Mutations in a nanobody designed against a chromosome segregation ATPase

The starting design is a 122-residue nanobody (VHH) modelled against a helical surface of a chromosome segregation ATPase from Spongiibacteraceae. The target sequence may be a single domain of that protein.

Target: MMSTKQNFNDMIEKLREQRDDINVKIHLANMEVRDEWQELEQKWGQLVDKTKHLNKEVEPTVESVHAAISLLGEEIKEGYCKVKRAL

Starting design: DVQLVESGGGLVQPGGSLRLSCAASGFTFSISVMGWFRQAPGKEREFIGAIGGNSGITWYAYSEKGRFTISRDNSKNTLYLQMNSLRPEDTAVYYCAAEDYRDYGSGYYNYWGQGTLVTVSS

A model of the two together, with the target as the first chain:
């Protein structure tokens, strides 16, 4: 199985780039899009925090926890695409 | 109270297909992560995959090998597992499970169904 830490670090790096792009323009968005952005920022914080805790763990990640982090990452990715289109 | 009730299990021949359903009640289904698990005789419970609430995004365990598809219908509070190309080693009791919505994306499942038996045999 590929390293969980490597896969999540790659995902975080790609998402951070999209996040940074949106941050430049988000102040121009209407209230509905800005509210959606705030929800995505909460999910981003959770993703970074969960990945940081996993990076400190010695034991293998339980598959359902791995799936949950991966799922959260994909949800953020989809949300960023939606927000970018609305800018 | 939270209730999860699986159905659709039964006897199927190798190579066959089966669709399992999980009827959910007692919680806000549309915002909850749902998962499927199975337990073969004498083995530990195995994660199959999960699906996000409103997102509908799926994630499958490494061992799943692309034969199973998870879906949900939030208007019917129902979770599905489509199983194709079934093999004798897929014989197990299949469980649906839900995260507590307050712990969205935790990977820990607080609510479980009773299970439905799938038997794959000639």
């Amino acid at each position: 199985m590929m390293s969980t830490k490597q896969n999540f670090n790659d995902m975080i790096e790609k998402l951070r780039e999209q996040r940074d792009d949106i941050n430049v323009k988000i102040h121009l968005a209407n209230m509905e899009v800005r509210d959606e952005w705030q929800e995505l920022e909460q999910k981003w914080g959770q993703l970074v925090d969960k990945t940081k805790h996993l990076n400190k763990e010695v034991e293998p990640t339980v598959e359902s926890v791995h799936a949950a982090i991966s799922l959260l990452g994909e949800e953020i990715k989809e949300g960023y695409c939606k927000v970018k289109r609305a800018l | 109270d939270v209730q999860l009730v699986e159905s659709g299990g039964g006897l199927v021949q190798p190579g066959g297909s089966l669709r399992l359903s999980c009827a959910a009640s007692g919680f806000t289904f549309s915002i909850s992560v749902m998962g499927w698990f199975r337990q073969a005789p004498g083995k530990e419970r195995e994660f199959i995959g999960a699906i996000g609430g409103n997102s509908g995004i799926t994630w499958y365990a490494y061992s799943e090998k692309g034969r199973f598809t998870i879906s949900r219908d939030n208007s019917k509070n129902t979770l599905y597992l489509q199983m194709n190309s079934l093999r004798p080693e897929d014989t197990a009791v299949y469980y649906c499970a839900a995260e507590d919505y307050r712990d969205y994306g935790s990977g820990y499942y607080n609510y479980w169904g009773q299970g439905t038996l799938v038997t794959v045999s000639s």

Numbering is sequential along each chain and follows no antibody scheme. The binder's framework residue Phe47 rests on target Glu63, Ser64 and Ala67. In CDR2, Trp59 covers target His66, Ala67 and Ser70, Ile57 lies against target Glu74, Glu75 and Glu78, and Ser55 hydrogen-bonds to that same Glu75. In CDR3, Tyr104 also hydrogen-bonds to target Glu75, the Gly107 backbone bonds to target Ser64, and Tyr108 sits on target Val65.

All structures and binding changes are computed predictions, not laboratory measurements. Each step mutates the best design so far, called the template, and is compared with it.

Step 1. The G52P/W59F variant shows reduced predicted binding and is set aside. In the template, Gly52 grazes target Leu71 and Glu75, while Trp59 spans target His66, Ala67 and Ser70. Proline may distort CDR2, and phenylalanine offers a smaller ring, but the variant cannot be placed reliably and the two effects are not separable.

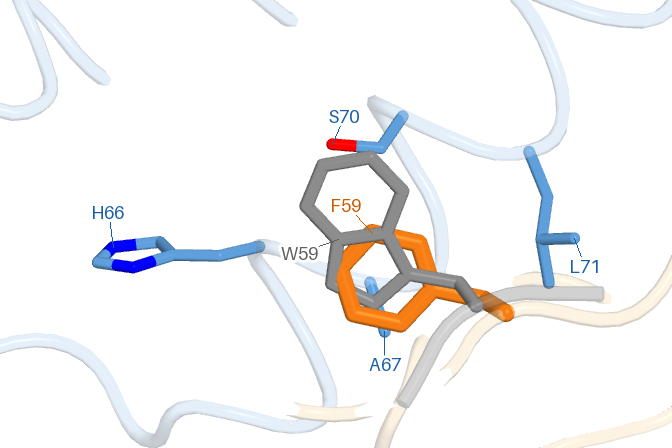
W59F beside target His66, Ala67, Ser70 and Leu71, with the old side chain gray, the new one orange and target residues blue. Only one of the repeated predictions is pictured each time, with dashes for its possible hydrogen bonds; the text counts only contacts that most of the models share.

Step 2. Bearing G52H and Y104H, the binder is predicted to bind far less strongly, and the template stands. No dependable binding geometry emerges. Histidine may crowd the spot where Gly52 approaches the target, and at position 104 it may be too short to keep the tyrosine's hydrogen bond to target Glu75.

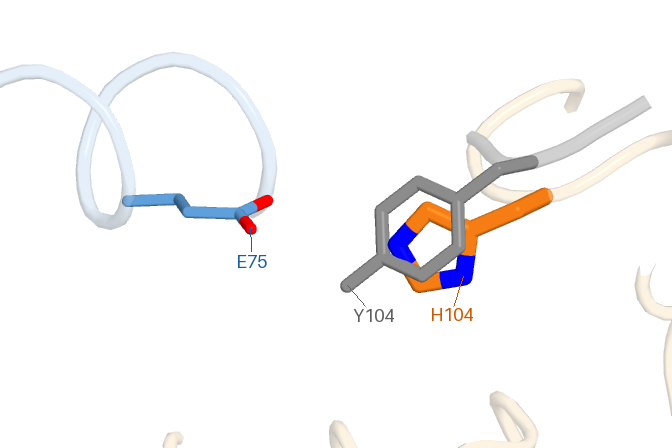
Y104H beside target Glu75.

Step 3. Prediction places Y108D far below the template, so it is dropped. Tyr108 in CDR3 rests on target Val65, whereas the variant has no well-defined position on the target. A short, charged side chain is probably a poor replacement for an aromatic ring on this nonpolar surface.

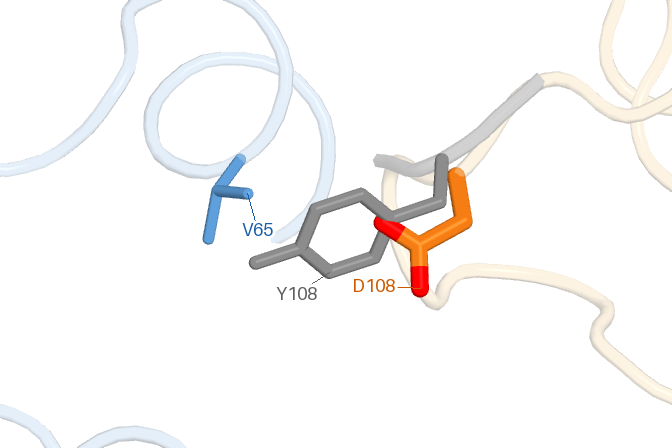
Y108D near target Val65, with the variant laid onto the earlier design's pose.

Step 4. The I31R/I57A variant shows improved predicted binding and becomes the template. Ile31 in CDR1 has no stable target contact, but Arg31 forms a salt bridge with target Glu39. Ala57 keeps only target Glu74 of the glutamates that Ile57 touches. Binder Asn54 gains hydrogen bonds and packing with target Glu75, while Ser55 stops packing there and Gly107 loses its bond to target Ser64. The gain may come from the new charge pair, from less hydrophobic bulk against an acidic patch, or from both.

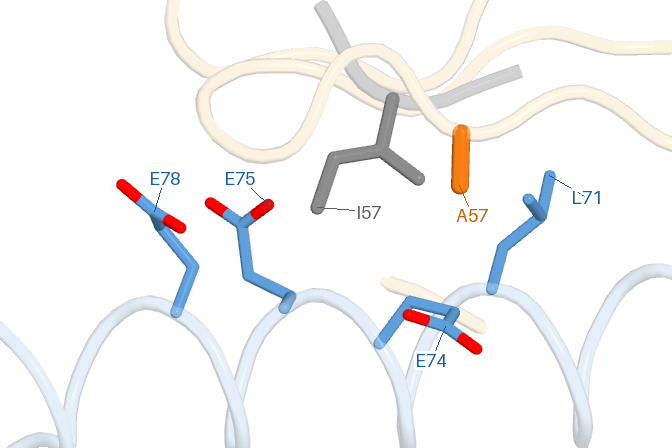
I57A beside target Leu71, Glu74, Glu75 and Glu78.

Step 5. With G53Q, the binder is expected to bind less strongly, and glycine is retained. Gly53 in CDR2 brushes target Glu75, and glutamine adds only a glancing contact with target Lys43. Binder Asn54 loses its backbone hydrogen bond and packing with target Glu75, and Ser55 comes off target Glu74, suggesting that a side chain here unsettles the loop.

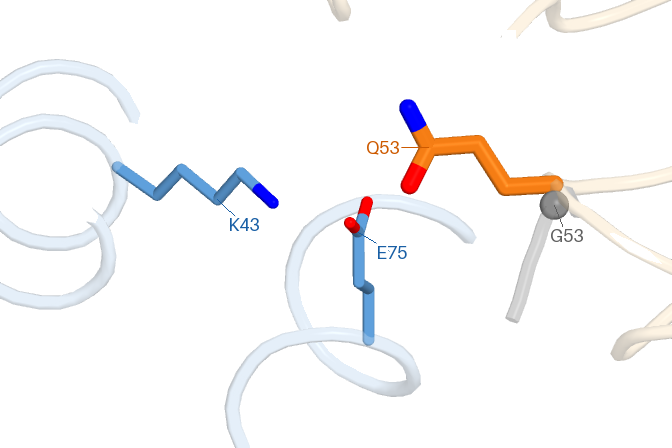
G53Q beside target Lys43 and Glu75.

Step 6. G53L with G107D ranks below the template in predicted binding, and neither is kept. Leu53 lies more fully against target Glu75 than glycine does, while Asp107 loses the faint contact of Gly107 with target Ala68. The binder shifts, bringing Val33 onto target Ala68 and Leu71 and Phe37 onto target Ser64. However, Ser55 and Ala57 leave target Glu74, and Ser55 loses its backbone bond to target Glu75. These CDR2 losses may outweigh the added packing.

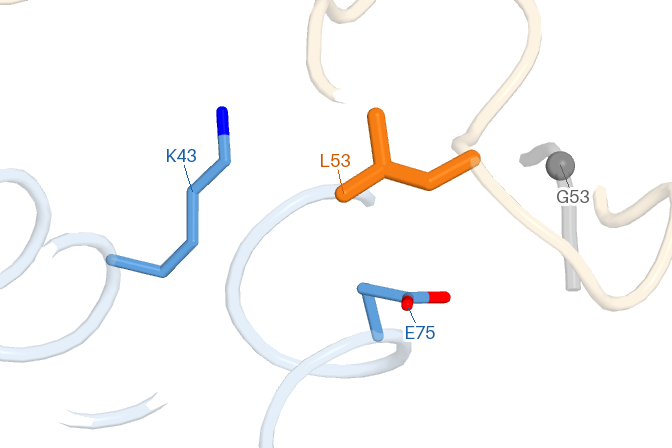
G53L beside target Lys43 and Glu75.

Step 7. The E99L variant shows stronger modelled binding and is carried forward. Glu99 in CDR3 makes no lasting target contact, and Leu99 only skims target Lys50 and Ala68. The binder repositions so that Arg31, Val33 and Phe37 gain packing on target Glu39, Leu71 and Ser64, respectively. Asn54 gives up some contact with target Glu75, and Tyr104 leaves target Leu72. Removing a negative charge may let the binder settle more favorably on this acidic target.

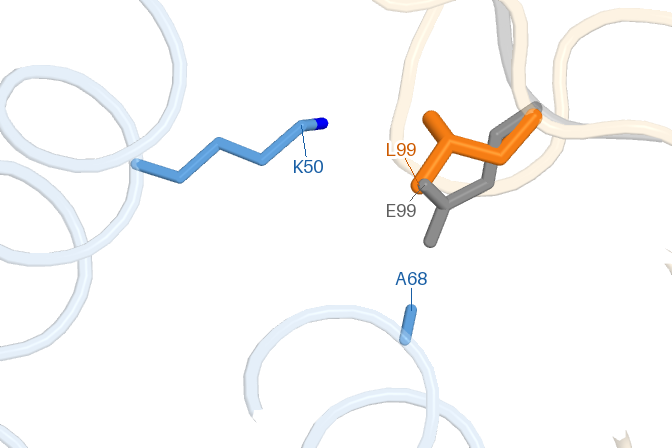
E99L near target Lys50 and Ala68, with the old binder laid onto the new pose.

Step 8. Carrying G52A and Y104V, the binder is predicted to bind more weakly, and both mutations are discarded. Ala52 makes fuller contact with target Leu71 and Glu75 than glycine does, but Ser55 loses a hydrogen bond to target Glu75, and both Ser55 and Ala57 leave target Glu74. Tyr104 now lies against target Gln46, Asp49 and Lys50, whereas valine scarcely reaches the first two. Either a displaced CDR2 or the missing ring could account for the decline.

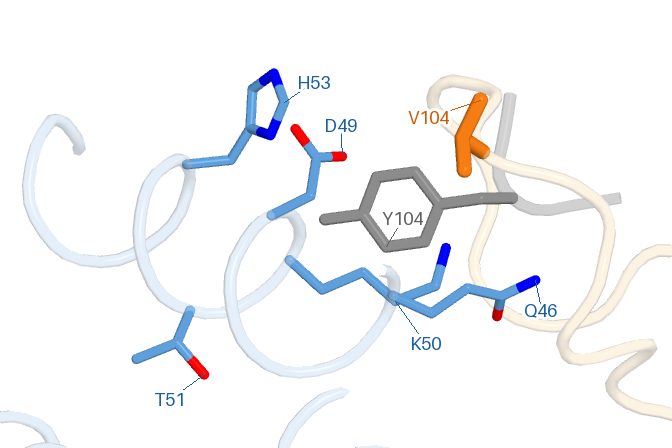
Y104V beside target Gln46, Asp49, Lys50, Thr51 and His53.

Step 9. Prediction puts G52V with W59V far below the template, which is unchanged. The variant has no reliable pose, so its contacts are unknown. A branched side chain may not fit where Gly52 approaches target Leu71 and Glu75, and Val59 probably covers less of the helix than tryptophan does.

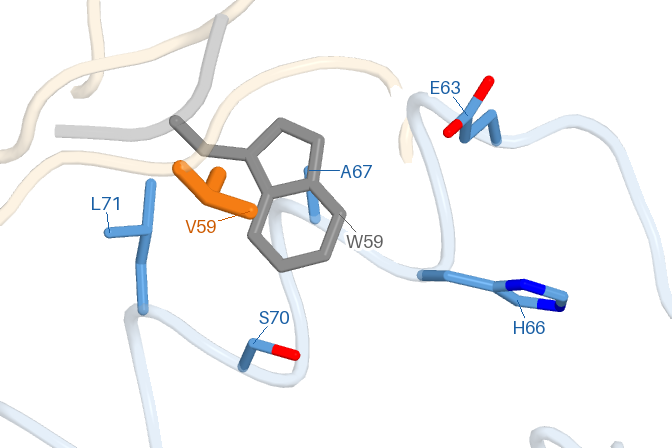
W59V beside target Glu63, His66, Ala67, Ser70 and Leu71.

Step 10. The W59I variant shows essentially unchanged predicted binding, and the template keeps tryptophan. Trp59 contacts target His66, Ala67 and Ser70, while Ile59 sits on target Ala67 and Leu71. Binder Ser55 and Ala57 lose their packing on target Glu74. The nonpolar contact of isoleucine may compensate, suggesting that position 59 need not be aromatic.

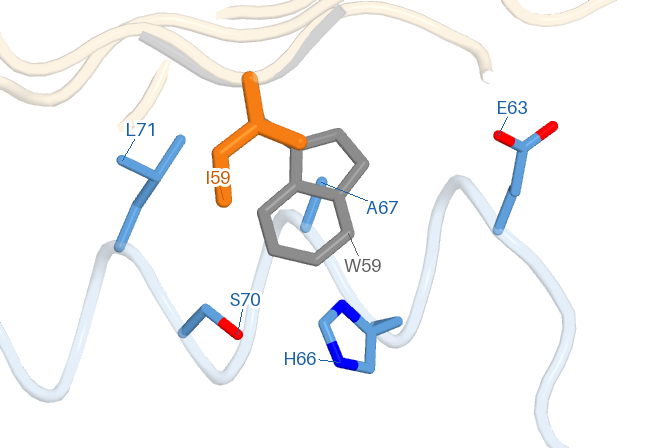
W59I beside target Glu63, His66, Ala67, Ser70 and Leu71.

Step 11. Bearing L99I, the binder is predicted to bind far more strongly and becomes the template. Leu99 only grazes target Lys50 and Ala68, whereas Ile99 settles against that alanine. Trp59 trades target Ser70 for Glu63, and Tyr101 loses a backbone hydrogen bond to target Gln46. Isoleucine branches closer to the backbone and may better fill the space over a small residue, though these modest changes do not fully explain so large a gain.

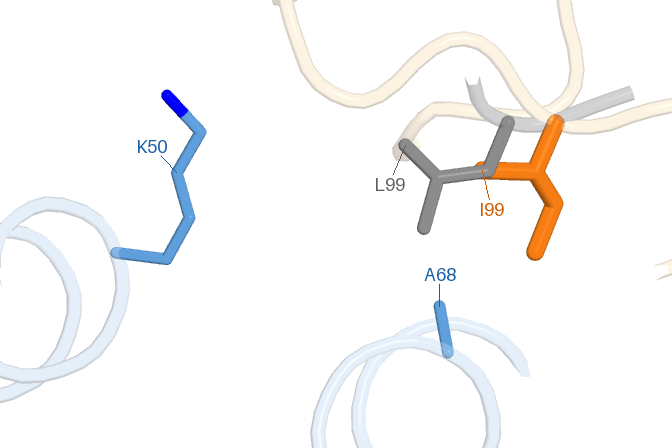
L99I beside target Lys50 and Ala68.

Step 12. Y104H falls below the template in computed binding and is not adopted. Tyr104 lies along target Lys50, while histidine makes only slight contact with target Gln46. The larger ring probably suits the long aliphatic stem of lysine, a reading consistent with the loss of this contact by Val104 in step 8.

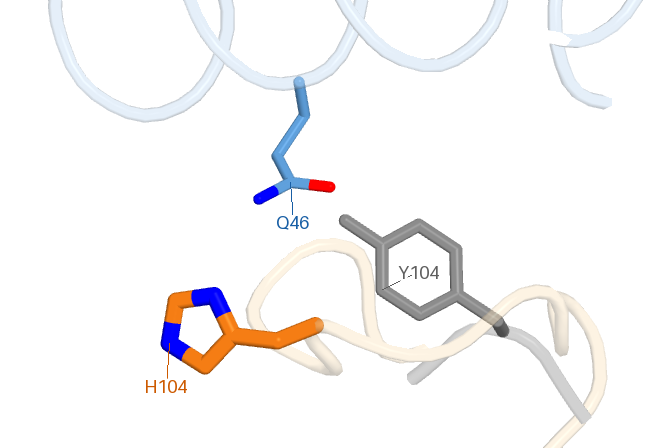
Y104H near target Gln46, with the old binder laid onto the new pose.

Step 13. The Y101M variant shows reduced predicted binding, so tyrosine stays. Tyr101 in CDR3 rests on target Ala68 and Leu72, makes a backbone hydrogen bond to target Lys50 and also bonds to the backbone of target Ala68. Methionine fits against target Gln46, Lys50 and Leu72 but makes neither bond, and Trp59 moves from target Glu63 back to Ser70. Packing alone appears insufficient at position 101.

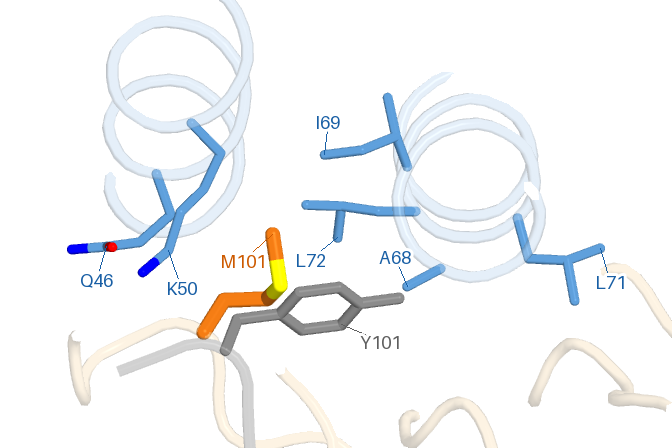
Y101M beside target Gln46, Lys50, Ala68, Ile69, Leu71 and Leu72.

Step 14. With I51V and S55R, the binder is expected to bind far less strongly, and the template holds. Isoleucine and valine at position 51 both merely brush target Leu71. Ser55 nestles against target Glu74 and Glu75, bonding to the latter through backbone and side chain, whereas Arg55 only rests on target Glu78, with no salt bridge despite the opposite charges. Ala57 also leaves target Glu74. The lost serine bonds are a plausible cause, although neither mutation is tested alone.

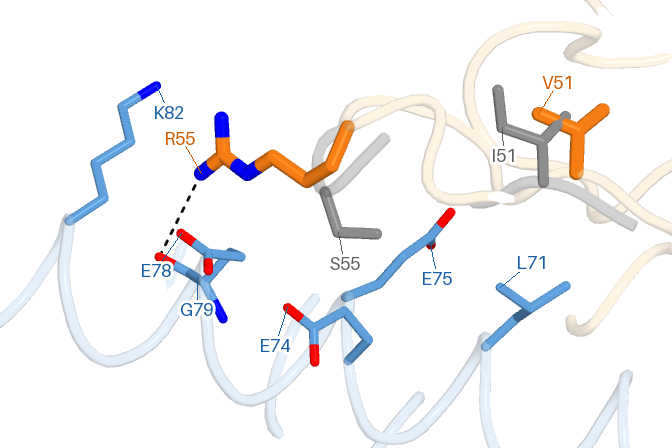
S55R and I51V beside target Leu71, Glu74, Glu75, Glu78, Gly79 and Lys82.

Step 15. Prediction ranks A50M far below the template, and alanine is kept. Binder Ala50 in CDR2 lightly touches target Ala67 and Leu71, and methionine presses on both as well as on target Ala68. Binder Tyr109, however, loses its hydrogen bond to the target Ser64 backbone and its packing on target Ser64 and Ala68. Methionine seems to gain its contacts by displacing a more valuable neighbor.

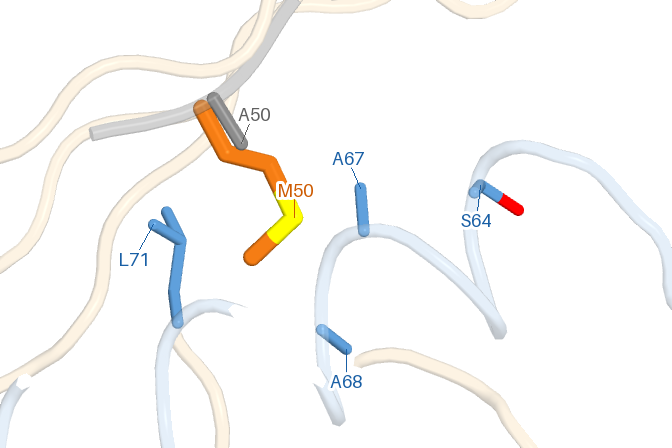
A50M beside target Ser64, Ala67, Ala68 and Leu71.

Step 16. The S55H/Y108Q variant shows greatly reduced predicted binding and is set aside. His55 lies against target Glu75 and Glu78 without the serine's hydrogen bonds. Tyr108, which now rests on target Lys50 and Ile69, gives way to a glutamine with no stable contact. Tyr104 and Gly105 gain backbone bonds to target Gln46, but Ile99 leaves target Ala68 and Tyr109 leaves target Ser64. Either mutation may contribute, in keeping with steps 3 and 14.

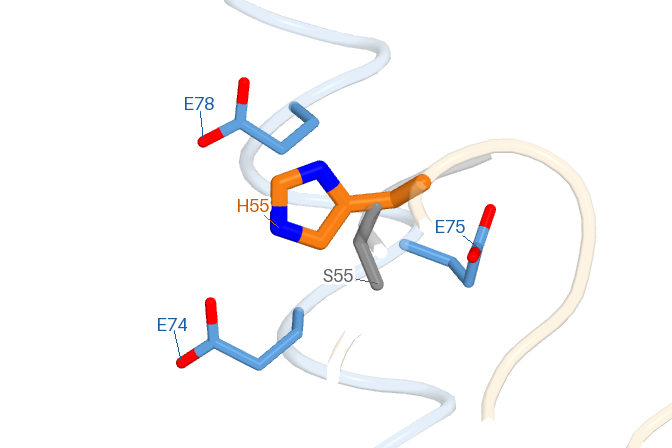
S55H beside target Glu74, Glu75 and Glu78.

The best design overall is the template from step 11, which carries I31R, I57A and E99I relative to the start. Its predicted binding is far better than that of the starting design, and its interface is modelled with confidence.

Final design: DVQLVESGGGLVQPGGSLRLSCAASGFTFSRSVMGWFRQAPGKEREFIGAIGGNSGATWYAYSEKGRFTISRDNSKNTLYLQMNSLRPEDTAVYYCAAIDYRDYGSGYYNYWGQGTLVTVSS

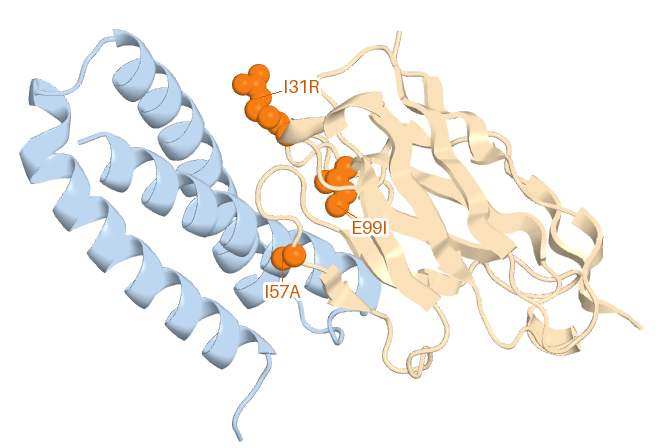
The final complex, with the target pale blue, the binder pale orange and side chains that differ from the start as orange spheres.

Against this target, the predictions favor well-fitted hydrophobic side chains over the helical patch of target Ala67, Ala68, Leu71 and Leu72. Binder position 99 does best with isoleucine, ahead of leucine and glutamate, while Val33, Phe37, Phe47 and Trp59 extend the packing along the helix, with isoleucine tolerated at 59. In CDR3, tyrosine is preferred to every replacement tried at 101, 104 and 108. Tyr101 and Tyr109 combine ring packing with hydrogen bonds to the target backbone, and Tyr104 and Tyr108 lie against target Lys50.

At target Glu74 and Glu75, the predictions favor a compact CDR2, with glycine at 52 and 53 and a hydrogen-bonding serine at 55, although 52 and 55 are changed only in double mutants. Ala57 is favored jointly with Arg31, which pairs with target Glu39. The changes to avoid are added bulk at binder positions 50, 52, 53 and 55, acidic residues at 99 or 108, and new contacts that displace existing hydrogen bonds.